Researcher: How does a small protein hold a surface that is greasy and charged at once? The target is a nucleotidase from Clostridiaceae. Its site is a helix where leucines and tyrosines sit among several glutamates, beside a loop with a histidine, a proline and an asparagine. A binder has to cover the greasy part without leaving the acids unanswered.

The target sequence: MNTFSLTIGIDIDATLTEPYYWLPFTNEYFGLNQKPEDMTCYDLAVNLGISEEEYLEFYLEHGEKIHRHSPIRKEAPSILQDMYPTHQLYYITARHPNMEKVTKDWLSRHAIPQNGLFLLGSHDKVGKAQELRCDLFIEDRYENARAIAESGVDVLLMDCTYNRNQEMLPNMKRIENWYQVQDVISTMEKNRLTLKNL

The starting design, an 80-residue minibinder: GEFERKREAIGKLIRLQAKKQRPKGVDEGDAERRVAQLERELSPEQTKEQQLDIIRAVAQLAFPDPDDAEFIVSFSARIL

Folding the sequences together gives this model.
């Protein structure tokens, strides 16, 4: 029996977690009143008008706690559980390796199935996507999504305020939620096609 | 100037992580010695790679967990 199977790379922050959960914490810490609509680029320090040093100090004090308590996008667990018997699921994150335990515990608490977890400590995900031979990658950071797409991997860009008004390559598709991820994957399964062949 | 501010910021990161990692047995007094070492050894005449090597050596002395030491190196690279 021939089974169509995808190798799928999945980002964690803002792709699997609810976006903007960080915002109340940074507002309180820096005395700000920023809203999701004010997040017009990915770089949080630029959006908040703070220095890189101030951001890094904030992250060192609060980052692990925020990772621990980040809400998951509501539909993601059930959809990933439905995908797992057929597809290979790799979580590929820019989180630093010293966040491994909090990240593993978080995935476990939400019953997220996996074939592997890679904490890269950088936004450079192309090498890992190629190493794993990803067919599809799901990302919220446009620069990562574009670099991955240019390398020949199909990409689903999870819609966030900071990634709007960006060029979509032929093998990139904007999605708004995990139901749309499910719809795309079902279509690819049914037709045995890649995004660029549609 | 600018280099002295960057060096001070990196020293602050080491102090903050040492405070955070007290449950792992990291000693804040030892971290102060490592920051003093950094202030003595780090120089603007060095290349970025040389500066990061010094920071790595200092961080490895301050933090037994190699992931915690590399965390400081990675953040320092963003500051430098």
């Amino acid at each position: 029996m021939n089974t169509f199977s995808l190798t799928i790379g999945i980002d964690i922050d803002a792709t699997l977690t609810e976006p903007y959960y960080w915002l109340p914490f940074t507002n309180e810490y820096f005395g700000l009143n920023q809203k999701p609509e004010d997040m017009t680029c990915y770089d949080l320090a630029v959006n908040l008008g703070i220095s890189e040093e101030e951001y890094l100090e904030f992250y060192l004090e609060h980052g692990e706690k925020i990772h621990r308590h980040s809400p998951i996008r509501k539909e993601a667990p059930s959809i990933l559980q439905d995908m797992y018997p057929t597809h290979q699921l790799y979580y590929i994150t820019a989180r630093h390796p010293n966040m491994e335990k909090v990240t593993k515990d978080w995935l476990s608490r939400h019953a997220i199935p996996q074939n592997g977890l890679f904490l890269l400590g950088s936004h450079d995900k192309v090498g890992k996507a190629q190493e794993l031979r990803c067919d599809l990658f799901i990302e919220d950071r446009y620069e990562n999504a574009r670099a991955i797409a240019e390398s020949g991997v199909d990409v689903l860009l999870m819609d966030c305020t900071y990634n709007r008004n960006q060029e979509m390559l032929p093998n990139m598709k904007r999605i708004e939620n995990w139901y749309q991820v499910q719809d795309v994957i079902s279509t690819m399964e049914k037709n045995r096609l890649t995004l660029k062949n549609l | 100037g600018e280099f002295e501010r960057k060096r001070e910021a990196i020293g602050k990161l080491i102090r903050l992580q040492a405070k955070k990692q007290r449950p792992k047995g990291v000693d804040e007094g030892d971290a102060e010695r490592r920051v003093a070492q950094l202030e003595r050894e780090l120089s603007p005449e060095q290349t970025k790679e040389q500066q990061l090597d010094i920071i790595r050596a200092v961080a490895q002395l301050a933090f037994p967990d190699p992931d915690d030491a590399e965390f400081i190196v990675s953040f320092s690279a963003r500051i430098l």

Modeller: No assay stands behind any of this: the structures are computed, and so is every effect on binding. In the starting model, two binder helices do the work. Helix 1 lies along the target's acidic, leucine-bearing helix, with K12 paired to target E57 and L13 and L16 on target L56 and L60. Helix 4 covers the rest, with F71 and F75 reaching target Y59 and H96, and R78 paired to target E52.

Researcher: Begin on helix 4, with S to V at position 74. S74 is small and polar and only grazes target H96 and G121. Is the V74 variant predicted to bind the target more strongly?

Modeller: No, it's predicted to bind more weakly, so the starting design remains the running best. V74 does settle against target H96, more closely than the serine did. The contacts therefore don't explain the loss; extra greasy surface at this edge simply doesn't pay in the prediction.

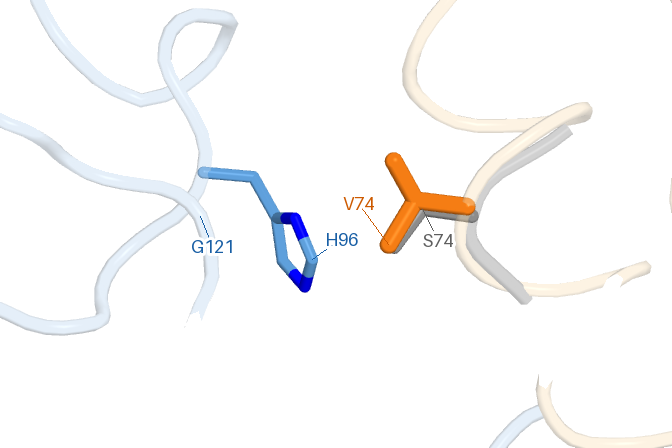
S to V at position 74, with the old side chain gray, the new one orange, and target H96 and G121 in blue. Throughout, dashed lines are the polar contacts of just the one model drawn; the text follows the consensus of the predictions, so the two can differ.

Researcher: Next, R to L at position 78, also on helix 4. R78 lies against target E52 and L56 and forms a salt bridge with E52. Does the variant lose or gain affinity relative to the running best?

Modeller: It loses affinity, and by a large margin in the prediction, so R78 stays. The model can't settle on a reliable placement for the variant, so there are no new contacts to read. A likely reason is charge: leucine can lie near L56 but has nothing to offer the acid at E52.

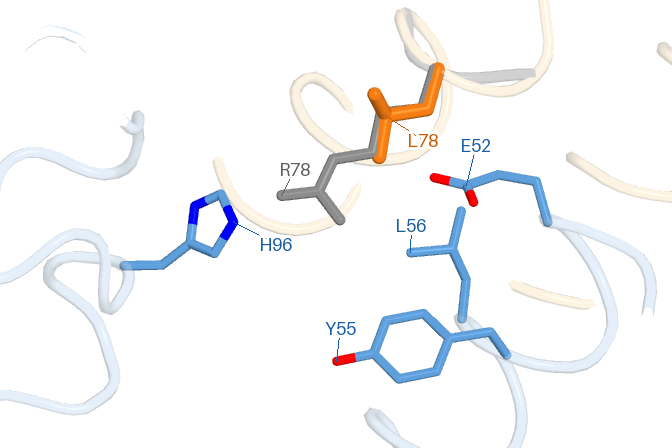
R to L at position 78, laid onto the earlier design's pose, with target E52, Y55, L56 and H96.

Researcher: Then F to Y at position 75. F75 sits in the middle of the helix 4 contact, against target L56, Y59 and H96. Would a tyrosine strengthen how the binder grips the target?

Modeller: No, the grip is predicted to weaken, and F75 is kept. Y75 touches the same three target residues. What disappears is elsewhere: the hydrogen bond from binder K20 to the backbone of target E61. The added hydroxyl may sit poorly in a largely greasy spot, though that is only an inference.

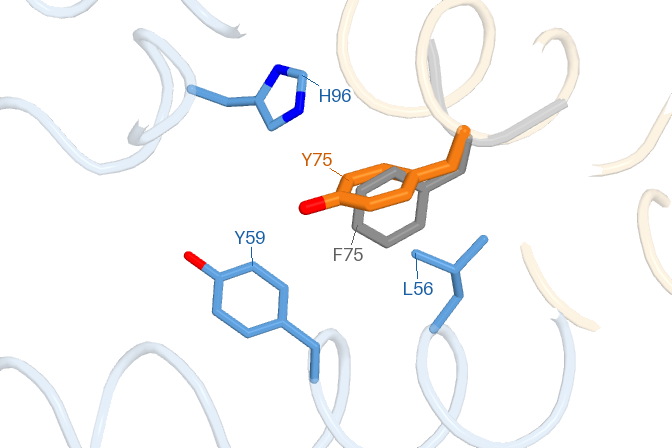
F to Y at position 75, with target L56, Y59 and H96.

Researcher: Over to helix 1, with K to D at position 12. K12 packs along target E57 and forms a salt bridge with it. Is the D12 variant worse at binding than the running best?

Modeller: Yes, far worse by prediction, and K12 remains. No trustworthy pose comes out for the variant. The probable cause is plain: aspartate puts a negative charge where the target already has one, so attraction turns into repulsion.

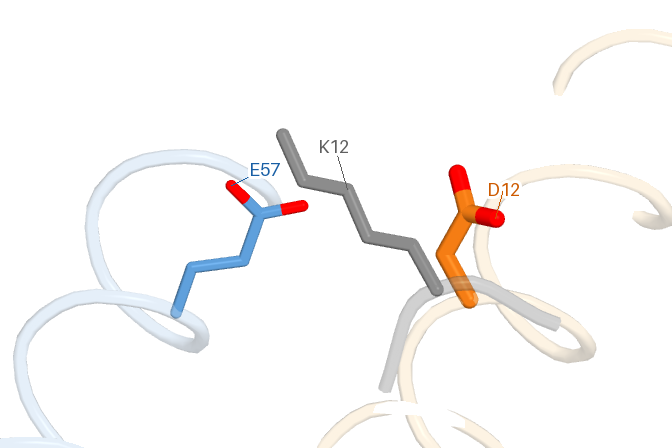
K to D at position 12, with target E57.

Researcher: Back to position 75, this time F to M. The phenylalanine is still there, on target L56, Y59 and H96. If the running best acquires this mutation, which way would binding move?

Modeller: Upward, most likely, and by a lot: this is a large predicted gain. F to M at position 75 is carried forward, and the design with M75 becomes the running best. M75 rests on target L56 and L60, giving up the phenylalanine's contacts with Y59 and H96. Perhaps a flexible, greasy side chain fits against the leucines better than a rigid ring does.

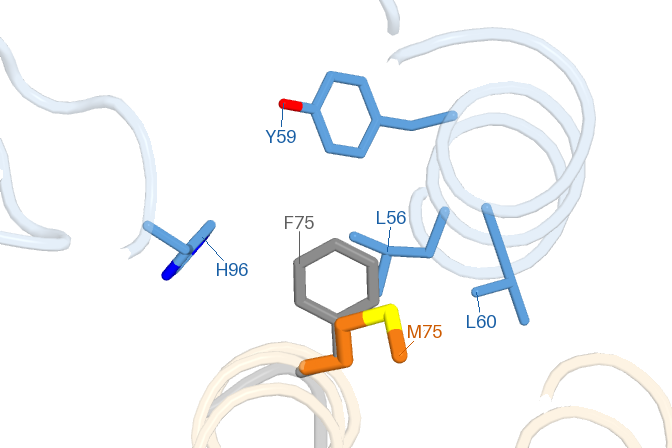
F to M at position 75, with target L56, Y59, L60 and H96.

Researcher: With M75 in place, try K to I at position 12. The lysine still has its packing and its salt bridge with target E57. Is the I12 variant predicted to bind more strongly?

Modeller: No, it's predicted to bind much more weakly, so the lysine holds its place. Again the model gives no dependable pose. Isoleucine has bulk but no charge, which probably leaves E57 without a partner. Together with the aspartate result, this suggests that removing the positive charge is costly even when no negative one replaces it.

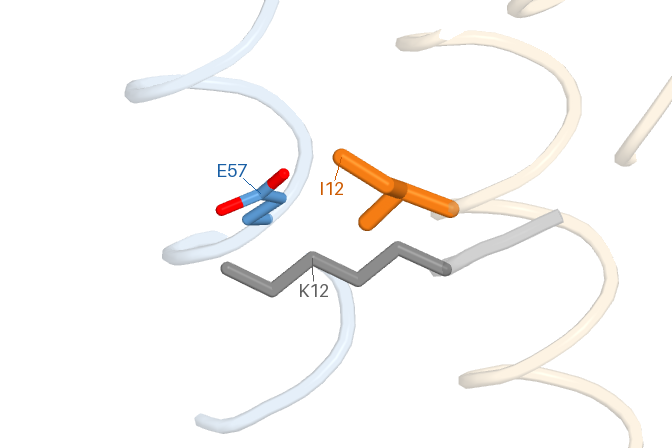
K to I at position 12, with target E57.

Researcher: Now D to Y at position 68, near the start of helix 4's contact. D68 hydrogen-bonds to target N98 on the loop. Does a tyrosine there gain or lose affinity?

Modeller: Neither, as far as the prediction can tell; the two come out about level, and the running best keeps D68. Y68 packs on N98 and hydrogen-bonds to its backbone. One polar contact with the asparagine seems to stand in for another, with added packing that brings no visible benefit.

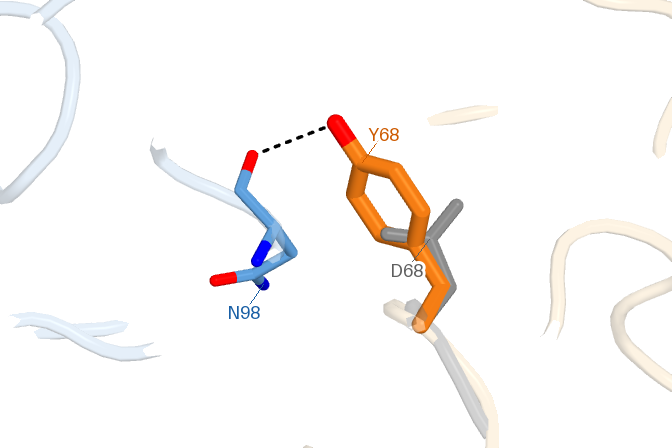
D to Y at position 68, with target N98.

Researcher: At the far end of helix 4, consider I to N at position 79. I79 packs on target E53 and L56. Would asparagine strengthen the hold?

Modeller: No, the model expects a much weaker one, and I79 stays. The variant has no pose worth trusting. Asparagine is polar and smaller, so it likely gives up the greasy contact with L56 that isoleucine supplied.

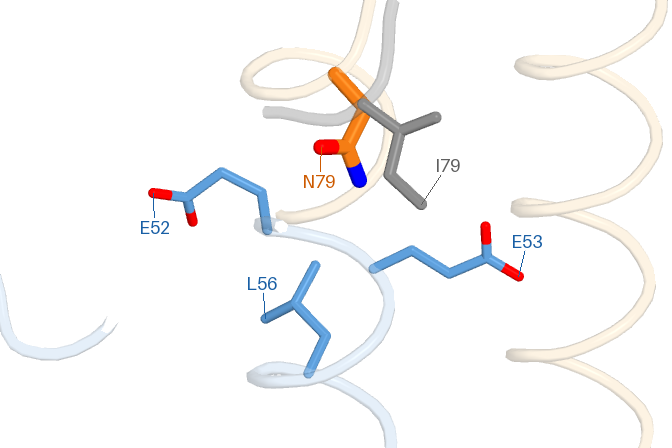
I to N at position 79, with target E52, E53 and L56.

Researcher: Return to position 68 for a gentler mutation, D to E. It keeps the charge and lengthens the side chain that hydrogen-bonds to target N98. Is it worse than the running best?

Modeller: No, they're predicted to be comparable, and D68 is retained. E68 keeps the hydrogen bond to N98 and packs on it too. The bond from binder K20 to the backbone of target E61 drops out of this model, yet the ranking hardly moves. Since the acid and its polar contact both survive, a flat result is reasonable.

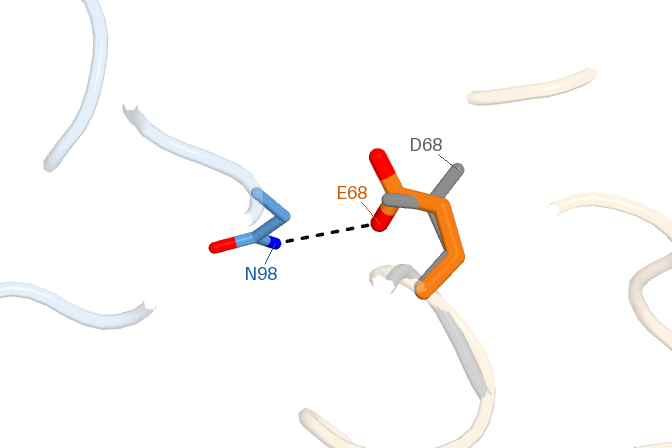
D to E at position 68, with target N98.

Researcher: Position 71 is the other aromatic on helix 4. F71 packs on target Y59, L60, H96 and N98, a wide reach. Suppose the running best acquires F to H at position 71: which direction would binding move?

Modeller: Downward, most likely, and steeply, so F71 stays. The model doesn't commit to a pose. Histidine is also a ring, but smaller and more polar, which probably suits the greasy part of this patch badly.

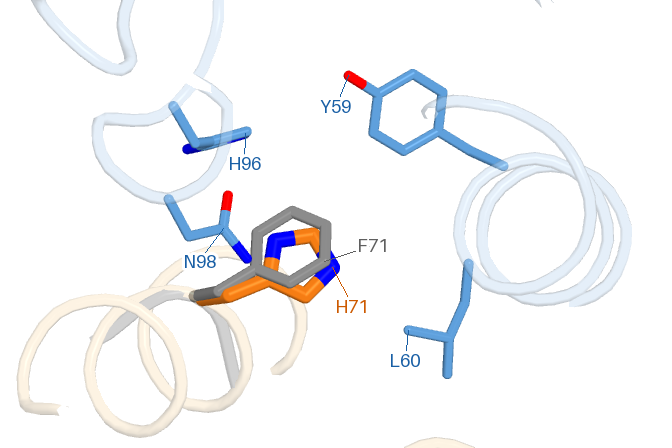
F to H at position 71, laid onto the earlier design's pose, with target Y59, L60, H96 and N98.

Researcher: Let me test the new methionine, with M to T at position 75. M75 currently covers target L56 and L60. Is T75 predicted to bind more strongly?

Modeller: No, far more weakly, according to the prediction, and M75 is kept. T75 still meets L56 but no longer L60, and binder R78 loses its packing on L56 as well. Threonine is short and partly polar, so it probably can't fill the space methionine did.

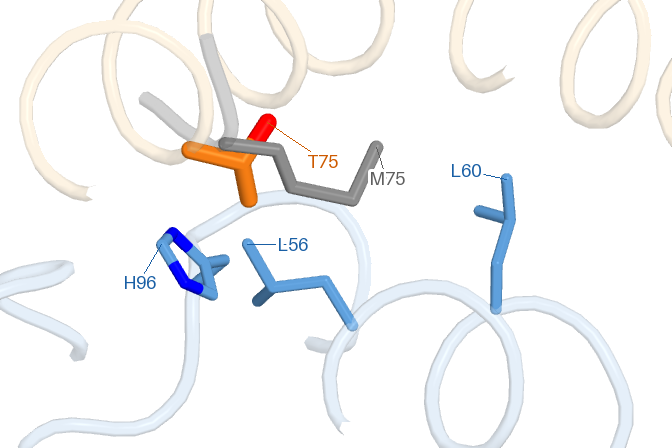
M to T at position 75, with target L56, L60 and H96.

Researcher: One more at position 12: K to H. Histidine can carry a positive charge, and the lysine it replaces packs on target E57 and forms a salt bridge with it. Does the variant gain or lose affinity?

Modeller: It loses a great deal of affinity in the prediction, so K12 remains. H12 still packs on E57, but the salt bridge is gone. Histidine is mostly uncharged near neutral pH, so contact without a dependable charge is probably not enough.

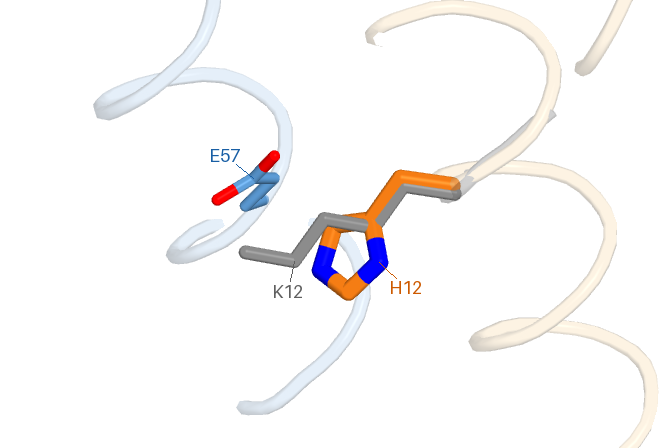
K to H at position 12, with target E57.

Researcher: Further along helix 1, take Q to P at position 17. Q17 packs on target L60. Would proline tighten the grip?

Modeller: No, the predicted grip is much weaker, and Q17 stays. No reliable pose emerges. Proline fits poorly inside a helix, so the likeliest harm is to helix 1 itself, which carries several other contacts.

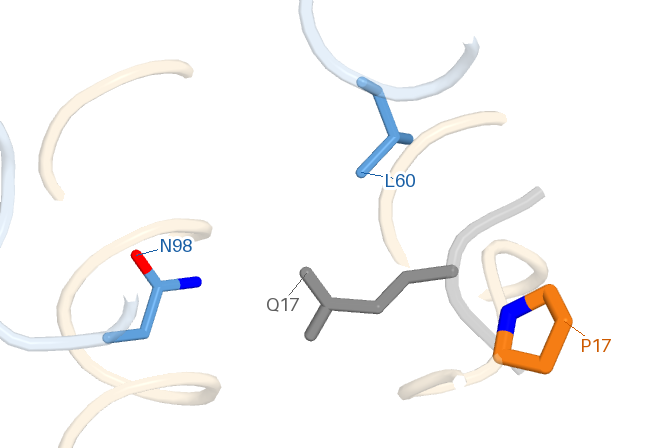
Q to P at position 17, laid onto the earlier design's pose, with target L60 and N98.

Researcher: Position 71 again, now F to M. The phenylalanine still spans target Y59, L60, H96 and N98. Is the M71 variant worse than the running best?

Modeller: No, it's predicted to be better, a plain gain. F to M at position 71 is carried forward, and the running best now has methionine at both 71 and 75. M71 keeps H96 and N98 but gives up Y59 and L60, while M75 picks up Y59. A flexible greasy chain may let the two neighbours share the surface more easily.

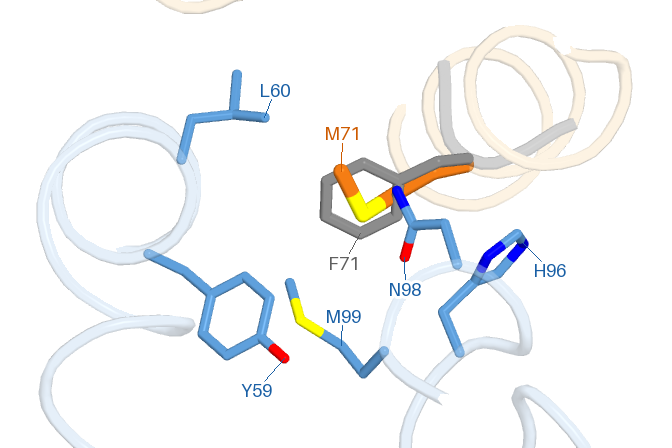
F to M at position 71, with target Y59, L60, H96, N98 and M99.

Researcher: Position 17 could also take a greasy residue that isn't proline, so consider Q to I. Q17 still lies on target L60, itself a leucine. Which way would binding go?

Modeller: Downward, most likely, with a large predicted loss, so Q17 is kept. I17 still packs on L60. Elsewhere, binder K12 no longer packs on target E57, and K20 loses its hydrogen bond to the backbone of E61. Those losses fit the direction, but the contacts don't show why this mutation would cause them.

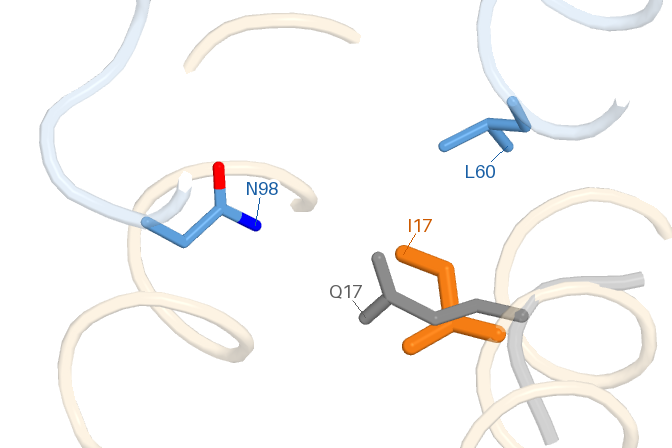
Q to I at position 17, with target L60 and N98.

Researcher: At the loop side, D to G at position 67. D67 packs on target P97 and N98. Is the glycine variant predicted to bind more strongly?

Modeller: No, it's predicted to bind more weakly, and D67 stays. G67 leaves only a faint contact with N98 and none with P97. With no side chain, glycine has little to lay against the loop, and that probably accounts for the drop.

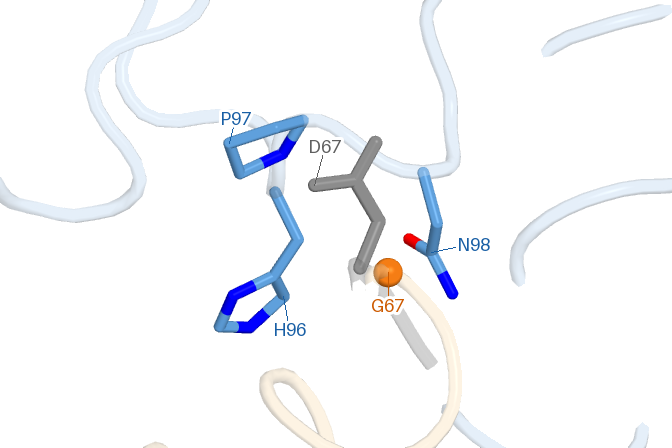
D to G at position 67, with target H96, P97 and N98.

Researcher: And R to A at position 78. The arginine packs on target E52 and L56 and holds the salt bridge with E52. Does the variant gain or lose affinity?

Modeller: It loses affinity by prediction, so R78 remains. A78 just brushes E52 and L56, the salt bridge is gone, and K20's hydrogen bond to the backbone of E61 is missing too. As with leucine here, the likely cost is leaving E52 without an opposite charge.

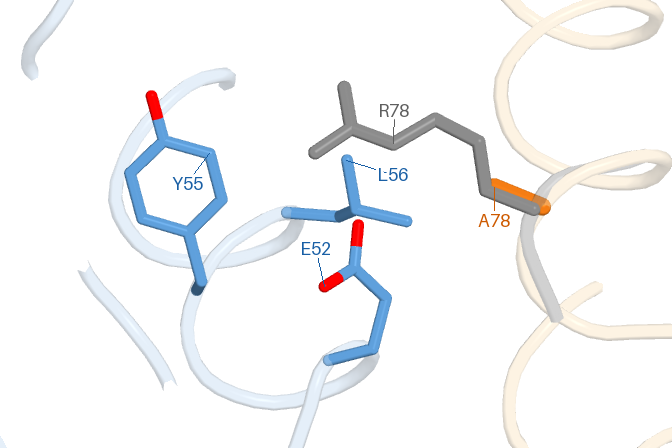
R to A at position 78, with target E52, Y55 and L56.

Researcher: So where does the running best end up?

Modeller: The overall best is the starting design with two mutations, F to M at position 75 and F to M at position 71. It is predicted to bind far better than the start, and its modelled interface is confident. It also shows a salt bridge between binder R5 and target E53 that the starting model lacked.

The final design: GEFERKREAIGKLIRLQAKKQRPKGVDEGDAERRVAQLERELSPEQTKEQQLDIIRAVAQLAFPDPDDAEMIVSMSARIL

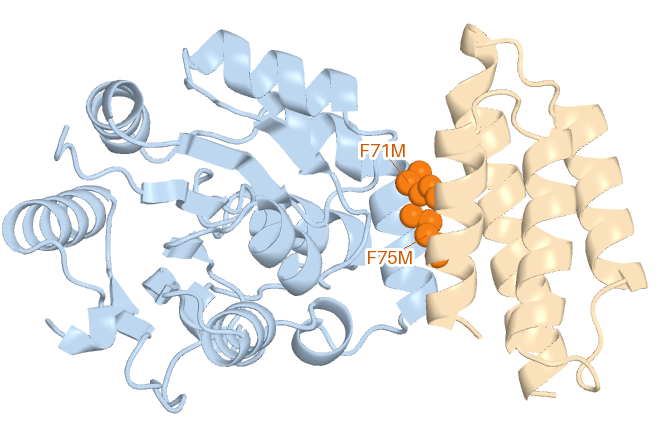
The whole final complex, with the target pale blue, the binder pale orange, and the side chains at positions 71 and 75 as orange spheres.

Researcher: What does this target want from a binder, then?

Modeller: The predictions favor positive charge opposite the acids. Position 12 wants lysine for target E57: aspartate, isoleucine and histidine all fall far behind. Position 78 wants arginine for target E52, since both leucine and alanine lose.

Between those charges, they favor flexible greasy side chains. At 75, methionine beats phenylalanine, while tyrosine and threonine each lose to the residue they replace. At 71, methionine beats phenylalanine and histidine fails. Position 79 favors isoleucine over asparagine, though only that one swap was tried.

More grease isn't always better. Valine at 74 and isoleucine at 17 both add it and both lose, for reasons the contacts leave open. Proline at 17 is best avoided as well. By the loop, 67 appears to need a side chain, while 68 tolerates aspartate, glutamate or tyrosine, all of which keep a polar contact with target N98. The hydrogen bond from K20 is harder to judge: it vanishes in several weaker variants, but also in one that holds level, so its loss alone is a poor warning sign.